# A nanobody on the helical face of a Sporolactobacillaceae kinase

The surface this nanobody covers lies near the C-terminal end of its target, a kinase sequence from Sporolactobacillaceae that may represent a single domain. Two helices display aliphatic and tyrosine side chains among lysines, with a pair of glutamates where the first helix runs into the connecting loop.

Target sequence: MKAELKPDALVKVRSKTGEYIARLVEFRNEQSAVVETLAVLKHPTQGDLHQPNETDVPLFHERRAHAFHEKVLVNISAMSLFEGEVPDYELSLKNALIEKMKPLEERDDLWAKKSYEHLNTLYKEYFK

Starting nanobody: DVQLVESGGGLVQPGGSLRLSCAASESLSSFKLMAWYRQGPGEQRELVAVITDAGLIVYADSVKGRFTISRDNAKNMVYLLMSNLRPEDTAVYYCNRGSKGPWGQGTQVTVSS

Co-folded model of the target and the binder:
Amino acid sequence: MKAELKPDALVKVRSKTGEYIARLVEFRNEQSAVVETLAVLKHPTQGDLHQPNETDVPLFHERRAHAFHEKVLVNISAMSLFEGEVPDYELSLKNALIEKMKPLEERDDLWAKKSYEHLNTLYKEYFK
Amino acid sequence: DVQLVESGGGLVQPGGSLRLSCAASESLSSFKLMAWYRQGPGEQRELVAVITDAGLIVYADSVKGRFTISRDNAKNMVYLLMSNLRPEDTAVYYCNRGSKGPWGQGTQVTVSS
Repeated sequence: MKAELKPDALVKVRSKTGEYIARLVEFRNEQSAVVETLAVLKHPTQGDLHQPNETDVPLFHERRAHAFHEKVLVNISAMSLFEGEVPDYELSLKNALIEKMKPLEERDDLWAKKSYEHLNTLYKEYFK
Repeated sequence: DVQLVESGGGLVQPGGSLRLSCAASESLSSFKLMAWYRQGPGEQRELVAVITDAGLIVYADSVKGRFTISRDNAKNMVYLLMSNLRPEDTAVYYCNRGSKGPWGQGTQVTVSS
């Protein structure tokens, strides 16, 4: 069973350090497309993307997952066709948060503690 | 070092219920995440349920709707209430604060007719 990368196709897309299932909405040009977020597979990593695992950087970034139905411009090179069932968005977000939090709880360095605190704050913001 | 001691396992018929307990040697309020894992015969250890200090709860798909995780920080206890048990739930159950060791002895749950 083979699908083509075209509008309305389901795709797995990497965006920054996050990973999502999305619907391809439209191609913007030869290199980029607009996708509509349907589920979270991997929650974004907290902190500076250029200096990962460092707490003494100028800014320790809090990074939110894309919201349900959020439209995002992504590189076509960062997407692939997705085959399978699309999970419930809310459940996928909770699972993705847990998967990021588990290894952080096992560490006792300052970076891991700050990252966990940001994820915990995001949890409370997502599920007010 | 924190010691986690699992108990409450046993032999039960399909459709039965058990409540597993995890006793911690120090206050659970110092643990941001607690989890139950299980390992069946010849299988790898798999995550069953997770509960965080903020109340985020996640279950494995295979147990959702049948198992309930809870924590009681005042008693330093984490529980797993298992209902509608099936033969495939047969495993040694472990509690842990993460995905790494050290692991306790676990508590055996056997579901057999």

Residues are numbered sequentially along each chain, not by an antibody convention. All structures and binding effects here are computed, not measured, and may be mistaken. Each candidate is made from the template, the best design so far.

## CDR2 on the helices, CDR3 at the glutamates

The first candidate combines L56A and R97F. In the starting binder, Leu56 of CDR2 rests against the target's Lys94, Leu97, Ile98 and Tyr123, while Arg97 of CDR3 forms a salt bridge with target Glu105. With these mutations, the binder is predicted to grip far less well. No reliable bound structure emerges, and the template stands. Alanine offers less nonpolar surface and phenylalanine has no charge to pair, so either could be responsible.

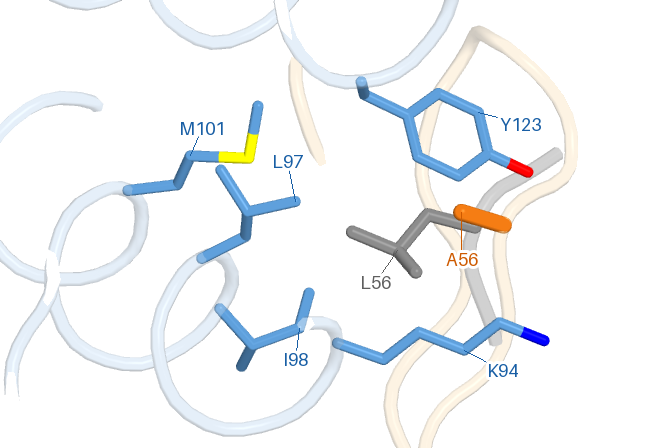
L56A laid onto the template's pose, with the old side chain gray, the new one orange, and target Lys94, Leu97, Ile98, Met101 and Tyr123 blue. Only one of the repeated predictions is pictured each time, with dashes for its possible hydrogen bonds; the text counts only contacts that most of the models share.

Next come K32R, V58T and S99D. Lys32 of CDR1 makes backbone hydrogen bonds with target Glu105 and Tyr116; binder Val58 touches target Lys94, Asn95 and Ile98; binder Ser99 hydrogen-bonds to target Glu106. This candidate is predicted to associate more readily, and becomes the template. Arg32 adds a salt bridge to Glu105, Thr58 lets go of Asn95, and Asp99 pairs with target Lys102, though it lies near the like charge of Glu106. Binder Arg97 also gains a hydrogen bond to the Glu105 backbone. The added charge pairs plausibly help, but no mutation can be credited alone.

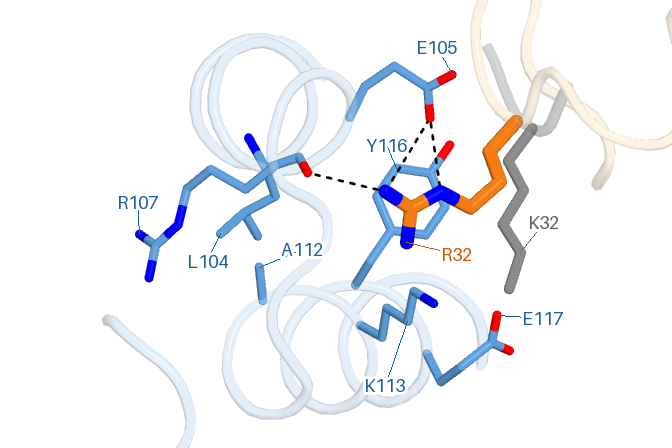
K32R among target residues including Leu104, Glu105, Arg107 and Tyr116.

A54P and L56V both fall in CDR2, where Ala54 touches target Tyr123 and Leu56 now also reaches target Met101. With both in place, the modelled binder appears to underperform the template badly, and neither is kept. Its placement is uncertain; proline may distort the loop, or valine may be too short to span the helices.

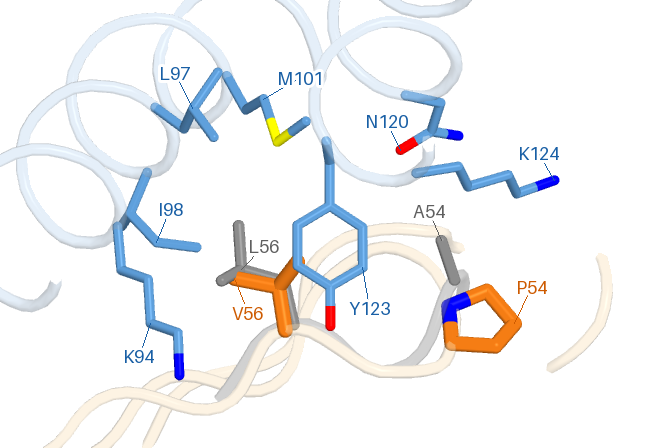
L56V and A54P laid onto the template's pose, near target Leu97, Ile98, Met101 and Tyr123.

T52M and A54Y enlarge two CDR2 residues: Thr52, which grazes target Ile98, Met101 and Tyr116, and Ala54, beside Tyr123. The result is a large loss of predicted affinity, so the template is unchanged. Crowding against the helices is possible, but there is no dependable structure to show it.

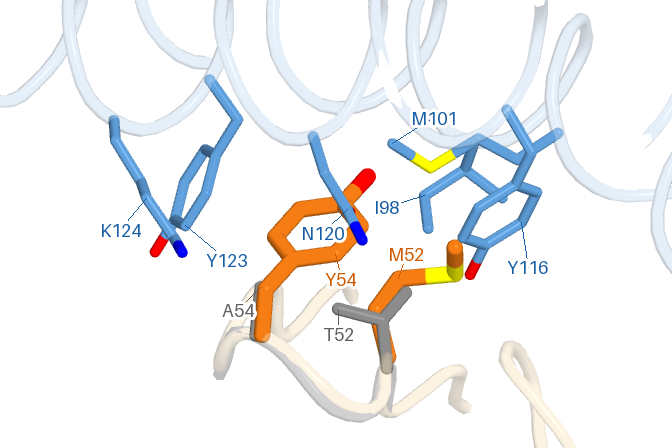
A54Y and T52M superimposed on the template's pose, with target Met101, Tyr116, Asn120 and Tyr123.

A54E and G98I replace the same alanine next to Tyr123 and a CDR3 glycine that only brushes target Glu106. This variant probably binds better, according to the prediction, and takes over as template. Glu54 lies against target Asn120 and Tyr123, and Ile98 against Lys102. Target Tyr116 gains a contact with binder Leu33 and a hydrogen bond with binder Asp53, while the binder's Arg32, Arg97 and Asp99 each lose a hydrogen bond involving backbone. Broader packing may outweigh those losses.

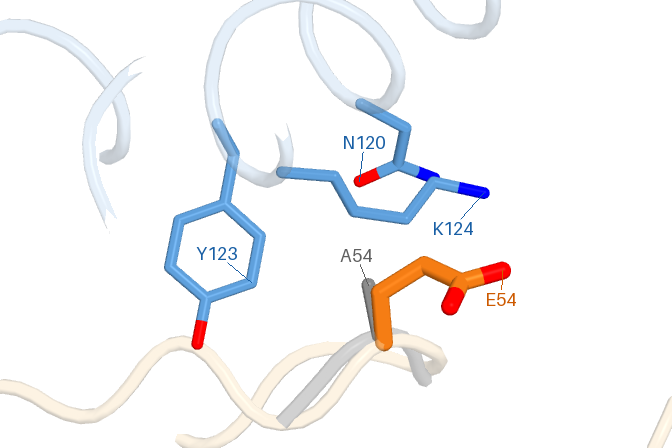
A54E beside target Asn120, Tyr123 and Lys124.

## CDR1 and the nonpolar patch

F31Y, R32L and L56Y are made together. Binder Phe31 has no lasting contact, Arg32 leans on target Tyr116, and Leu56 supplements its packing with a backbone hydrogen bond to target Tyr123. With these mutations, the computed grip is much weaker, and the candidate is dropped. It has no trustworthy pose, though tyrosine may fit the leucine's site poorly and Leu32 lacks arginine's polar tip.

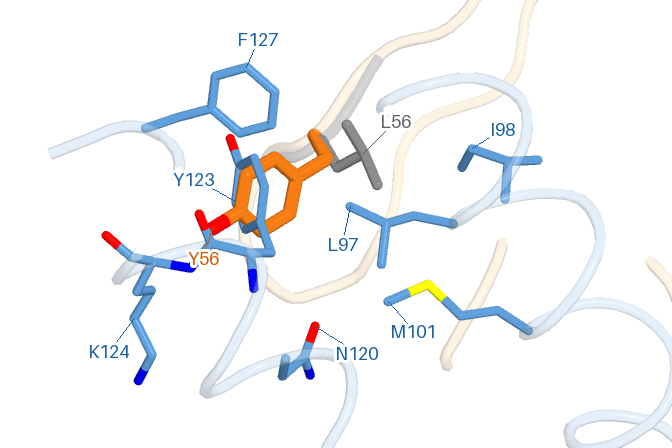
L56Y laid onto the template's pose, near target Leu97, Met101, Tyr123 and Phe127.

L56M and T58R alter the binder's Leu56, spanning both helices, and Thr58, currently against target Lys94, Asn95 and Ile98. The variant is predicted to associate far less readily, and the template remains. No clear binding mode is found. Arginine could be repelled by Lys94, or flexible methionine could pack less snugly than leucine.

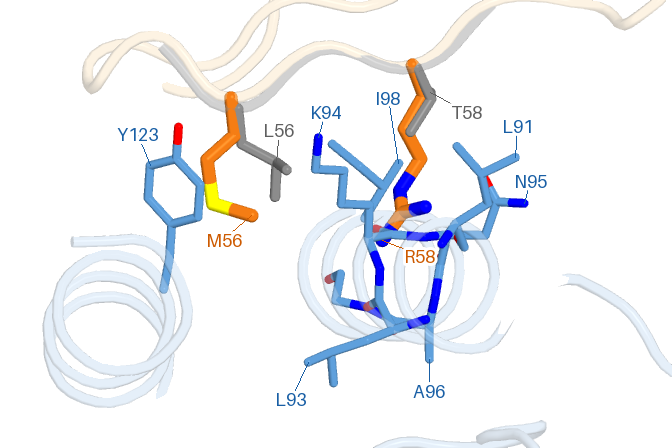
L56M and T58R overlaid on the template's pose, with target Lys94, Asn95, Ile98 and Tyr123.

L28I and F31I change two CDR1 residues, neither of which touches the target consistently. With both in place, the modelled binder appears to outbind the template, and replaces it. Ile28 still makes no steady contact, and Ile31 merely grazes target Glu105. Binder Arg32 gains a hydrogen bond to the backbone of target Leu104, while binder Asp53 loses one to Asn120. These contacts do not readily explain the gain; a shift in loop shape is one possibility.

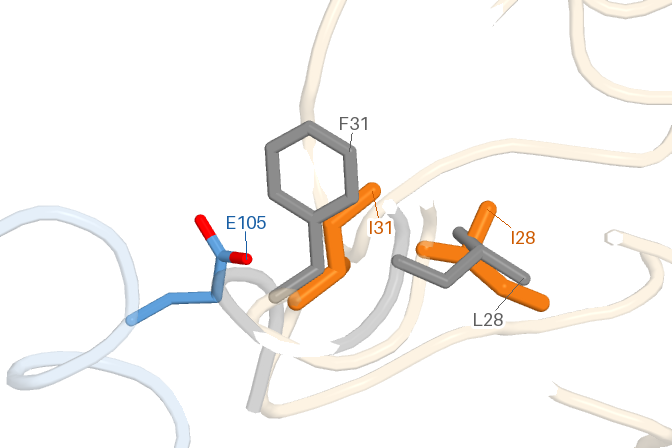
F31I and L28I shown with target Glu105.

## Around the acidic end of the first helix

The next candidate carries R32S, I57R and R97Y. Binder Arg32 hydrogen-bonds to the backbone of target Leu104 and Arg107, Ile57 skims target Lys94, and Arg97 now pairs with both Glu105 and Glu106. Predicted affinity falls steeply, and the mutations are discarded. The complex cannot be modelled with confidence, but removing two well-engaged arginines is a plausible cause.

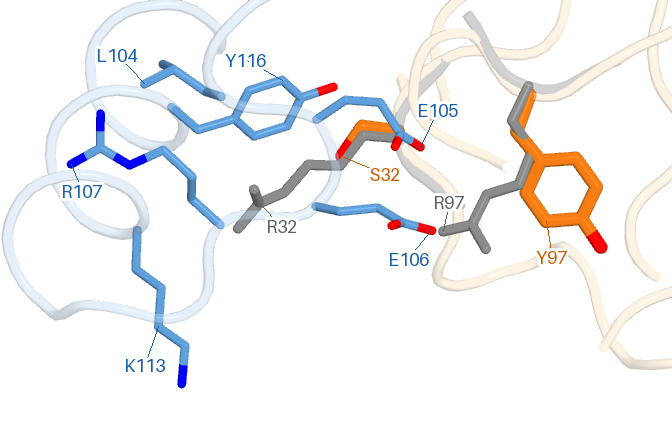
R32S and R97Y laid onto the template's pose, near target Leu104, Glu105, Glu106 and Arg107.

V50L, T52Q and L56T affect three binder residues around target Ile98: Val50 rests on it, Thr52 lightly touches it, and Leu56 covers it and its neighbours. This variant is expected to bind much worse and is set aside. Its position is unresolved. Small, polar threonine may be a poor substitute for leucine, although the added bulk at 50 and 52 could also matter.

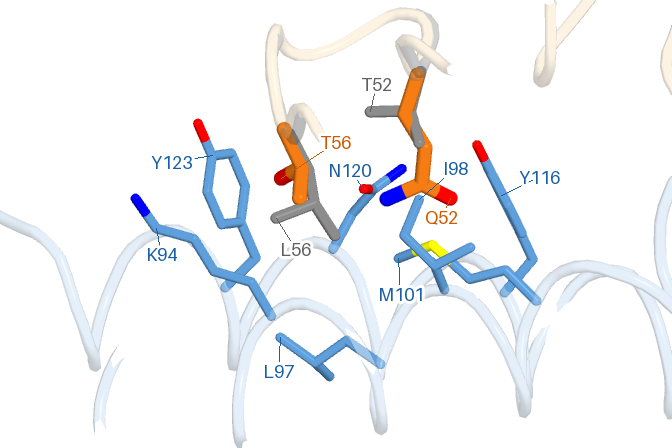
L56T and T52Q superimposed on the template's pose, with target Leu97, Ile98, Met101 and Tyr116.

R32L, L33V and I98L involve the binder's backbone-binding Arg32, its Leu33, seated against target Met101, Lys102, Glu105 and Tyr116, and its Ile98, against Lys102. With these mutations, the binder is predicted to hold the target far more weakly, and the template stays. No convincing pose results. Leucine cannot make arginine's side-chain hydrogen bonds, and the two aliphatic swaps may loosen the fit around Lys102.

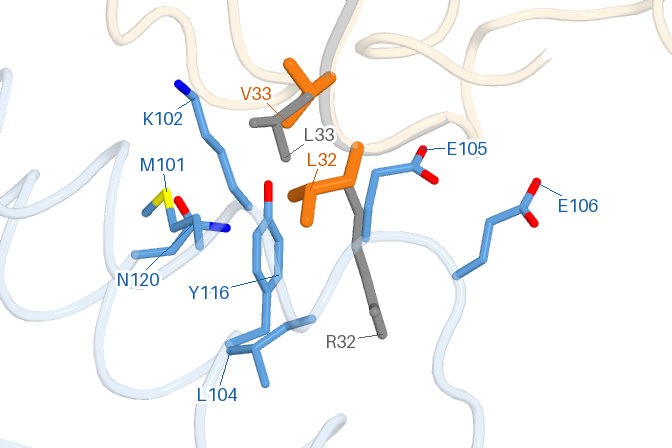
R32L and L33V overlaid on the template's pose, beside target Met101, Lys102, Glu105 and Tyr116.

S30R and K100G add one positive charge to the binder and remove another. Ser30 has no regular partner, whereas Lys100 lies against target Glu106 and forms a salt bridge with it. The candidate is predicted to associate much less readily and is not retained. Although its contacts are uncertain, the result suggests that a charge at 30 cannot stand in for the lysine; glycine may also slacken CDR3.

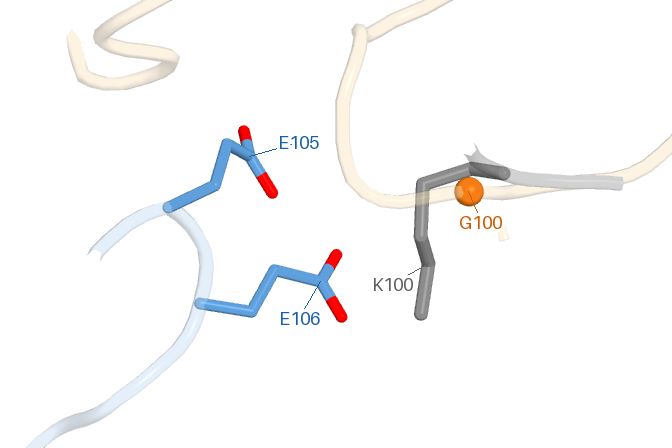
K100G laid onto the template's pose, with target Glu105 and Glu106.

L33Y and R97Y put tyrosines in place of binder Leu33, which meets both helices, and Arg97, which pairs with both glutamates. So altered, the modelled binder appears to fall far short of the template, which is kept. No firm structure is available, but crowding at 33 and lost salt bridges at 97 are both reasonable explanations.

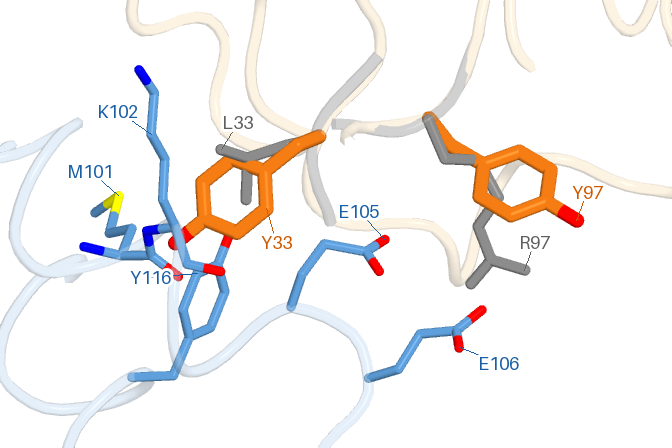
L33Y and R97Y superimposed on the template's pose, near target Met101, Glu105, Glu106 and Tyr116.

## The nonpolar patch and its lysine borders

E54Y is paired with T58V, which restores the starting valine. Binder Glu54 now touches target Asn120 and Tyr123 and forms a salt bridge with Lys124; Thr58 meets target Lys94, Asn95 and Ile98. The predicted loss of affinity is large, and the template holds. Tyr54 contacts target Met101, Tyr116, Asn120 and Tyr123 but abandons Lys124, and Val58 loses Asn95. Binder Val50 and Lys64 also part from target Ile98 and Leu91, respectively. The new aromatic packing apparently fails to repay these losses.

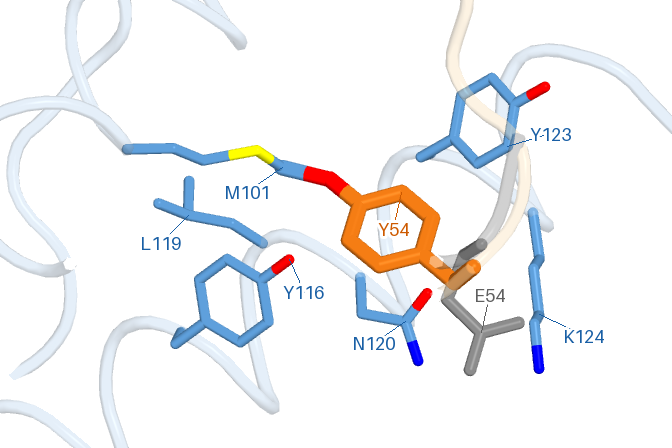
E54Y among target residues including Met101, Tyr116, Asn120, Tyr123 and Lys124.

E54D and T58G shorten the same two binder residues, the partner of Lys124 and the threonine on the first helix. By prediction, this variant probably binds much worse, and it is left behind. With no secure pose, the cause is conjectural: aspartate keeps the charge but may lack the reach, and glycine has no side chain to pack.

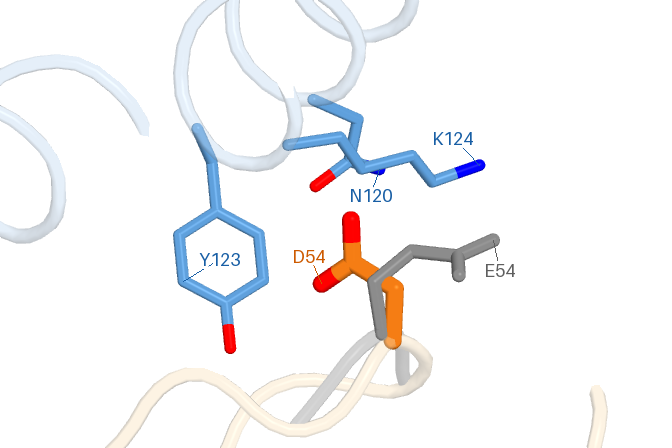
E54D laid onto the template's pose, beside target Asn120, Tyr123 and Lys124.

L33K and L56W replace two binder leucines that share target Met101, with Leu33 also touching Lys102 and Leu56 touching Tyr123. With these mutations, the computed grip is far poorer, and neither is adopted. The binder cannot be placed reliably. Lys33 would bring a like charge near Lys102, and tryptophan may overfill the leucine's site.

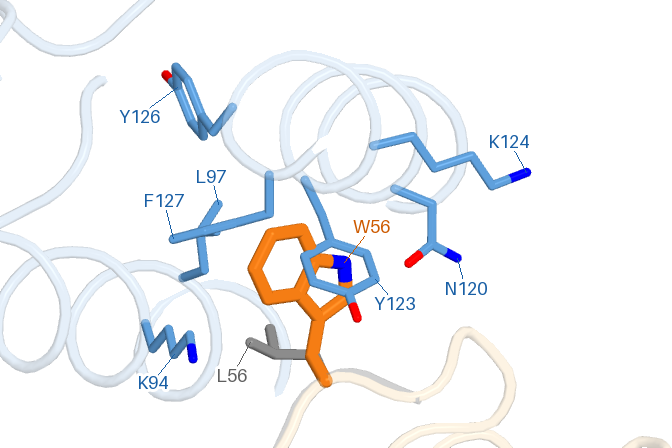
L56W overlaid on the template's pose, near target Lys94, Leu97, Tyr123 and Phe127.

## The whole interface

The best design carries L28I, F31I, K32R, A54E, V58T, G98I and S99D. It is predicted to bind far better than the starting nanobody, through a confidently modelled interface.

Final sequence: DVQLVESGGGLVQPGGSLRLSCAASESISSIRLMAWYRQGPGEQRELVAVITDEGLITYADSVKGRFTISRDNAKNMVYLLMSNLRPEDTAVYYCNRIDKGPWGQGTQVTVSS

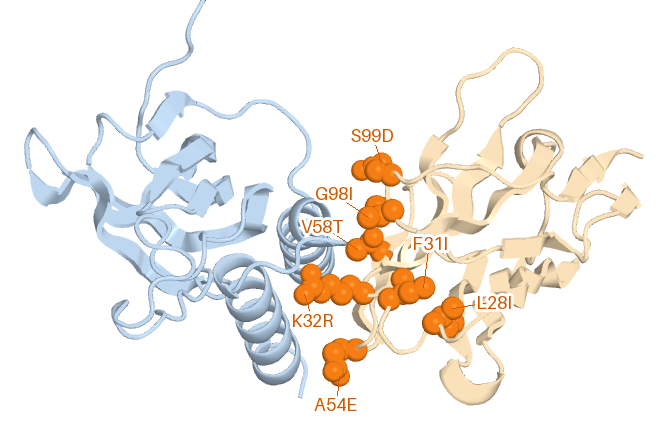
The final complex, with the target pale blue, the binder pale orange, and side chains that differ from the start as orange spheres.

The predictions favor a binder with aliphatic side chains at the centre and complementary charges around them. Because every candidate carries several mutations, the preference at any one position is an inference.

At the centre, binder Leu33 and Leu56 cover the target's Leu97, Ile98, Met101, Tyr116 and Tyr123 between them, supported by the binder's Val50, Thr58 and Ile98. At the acidic end, long positive side chains are favored: binder Arg97 and Lys100 for the target's glutamates, and Arg32 for the nearby backbone. On the second helix, acids are favored, with binder Glu54 pairing with target Lys124 and Asp53 hydrogen-bonding to target Tyr116.

The predictions disfavor combinations that replace Leu33 or Leu56, even conservatively, that strip the positive charge from 32, 97 or 100, or that exchange Glu54 and Thr58 together. Each predicted gain leaves both leucines and those positive charges in place and adjusts the residues around them.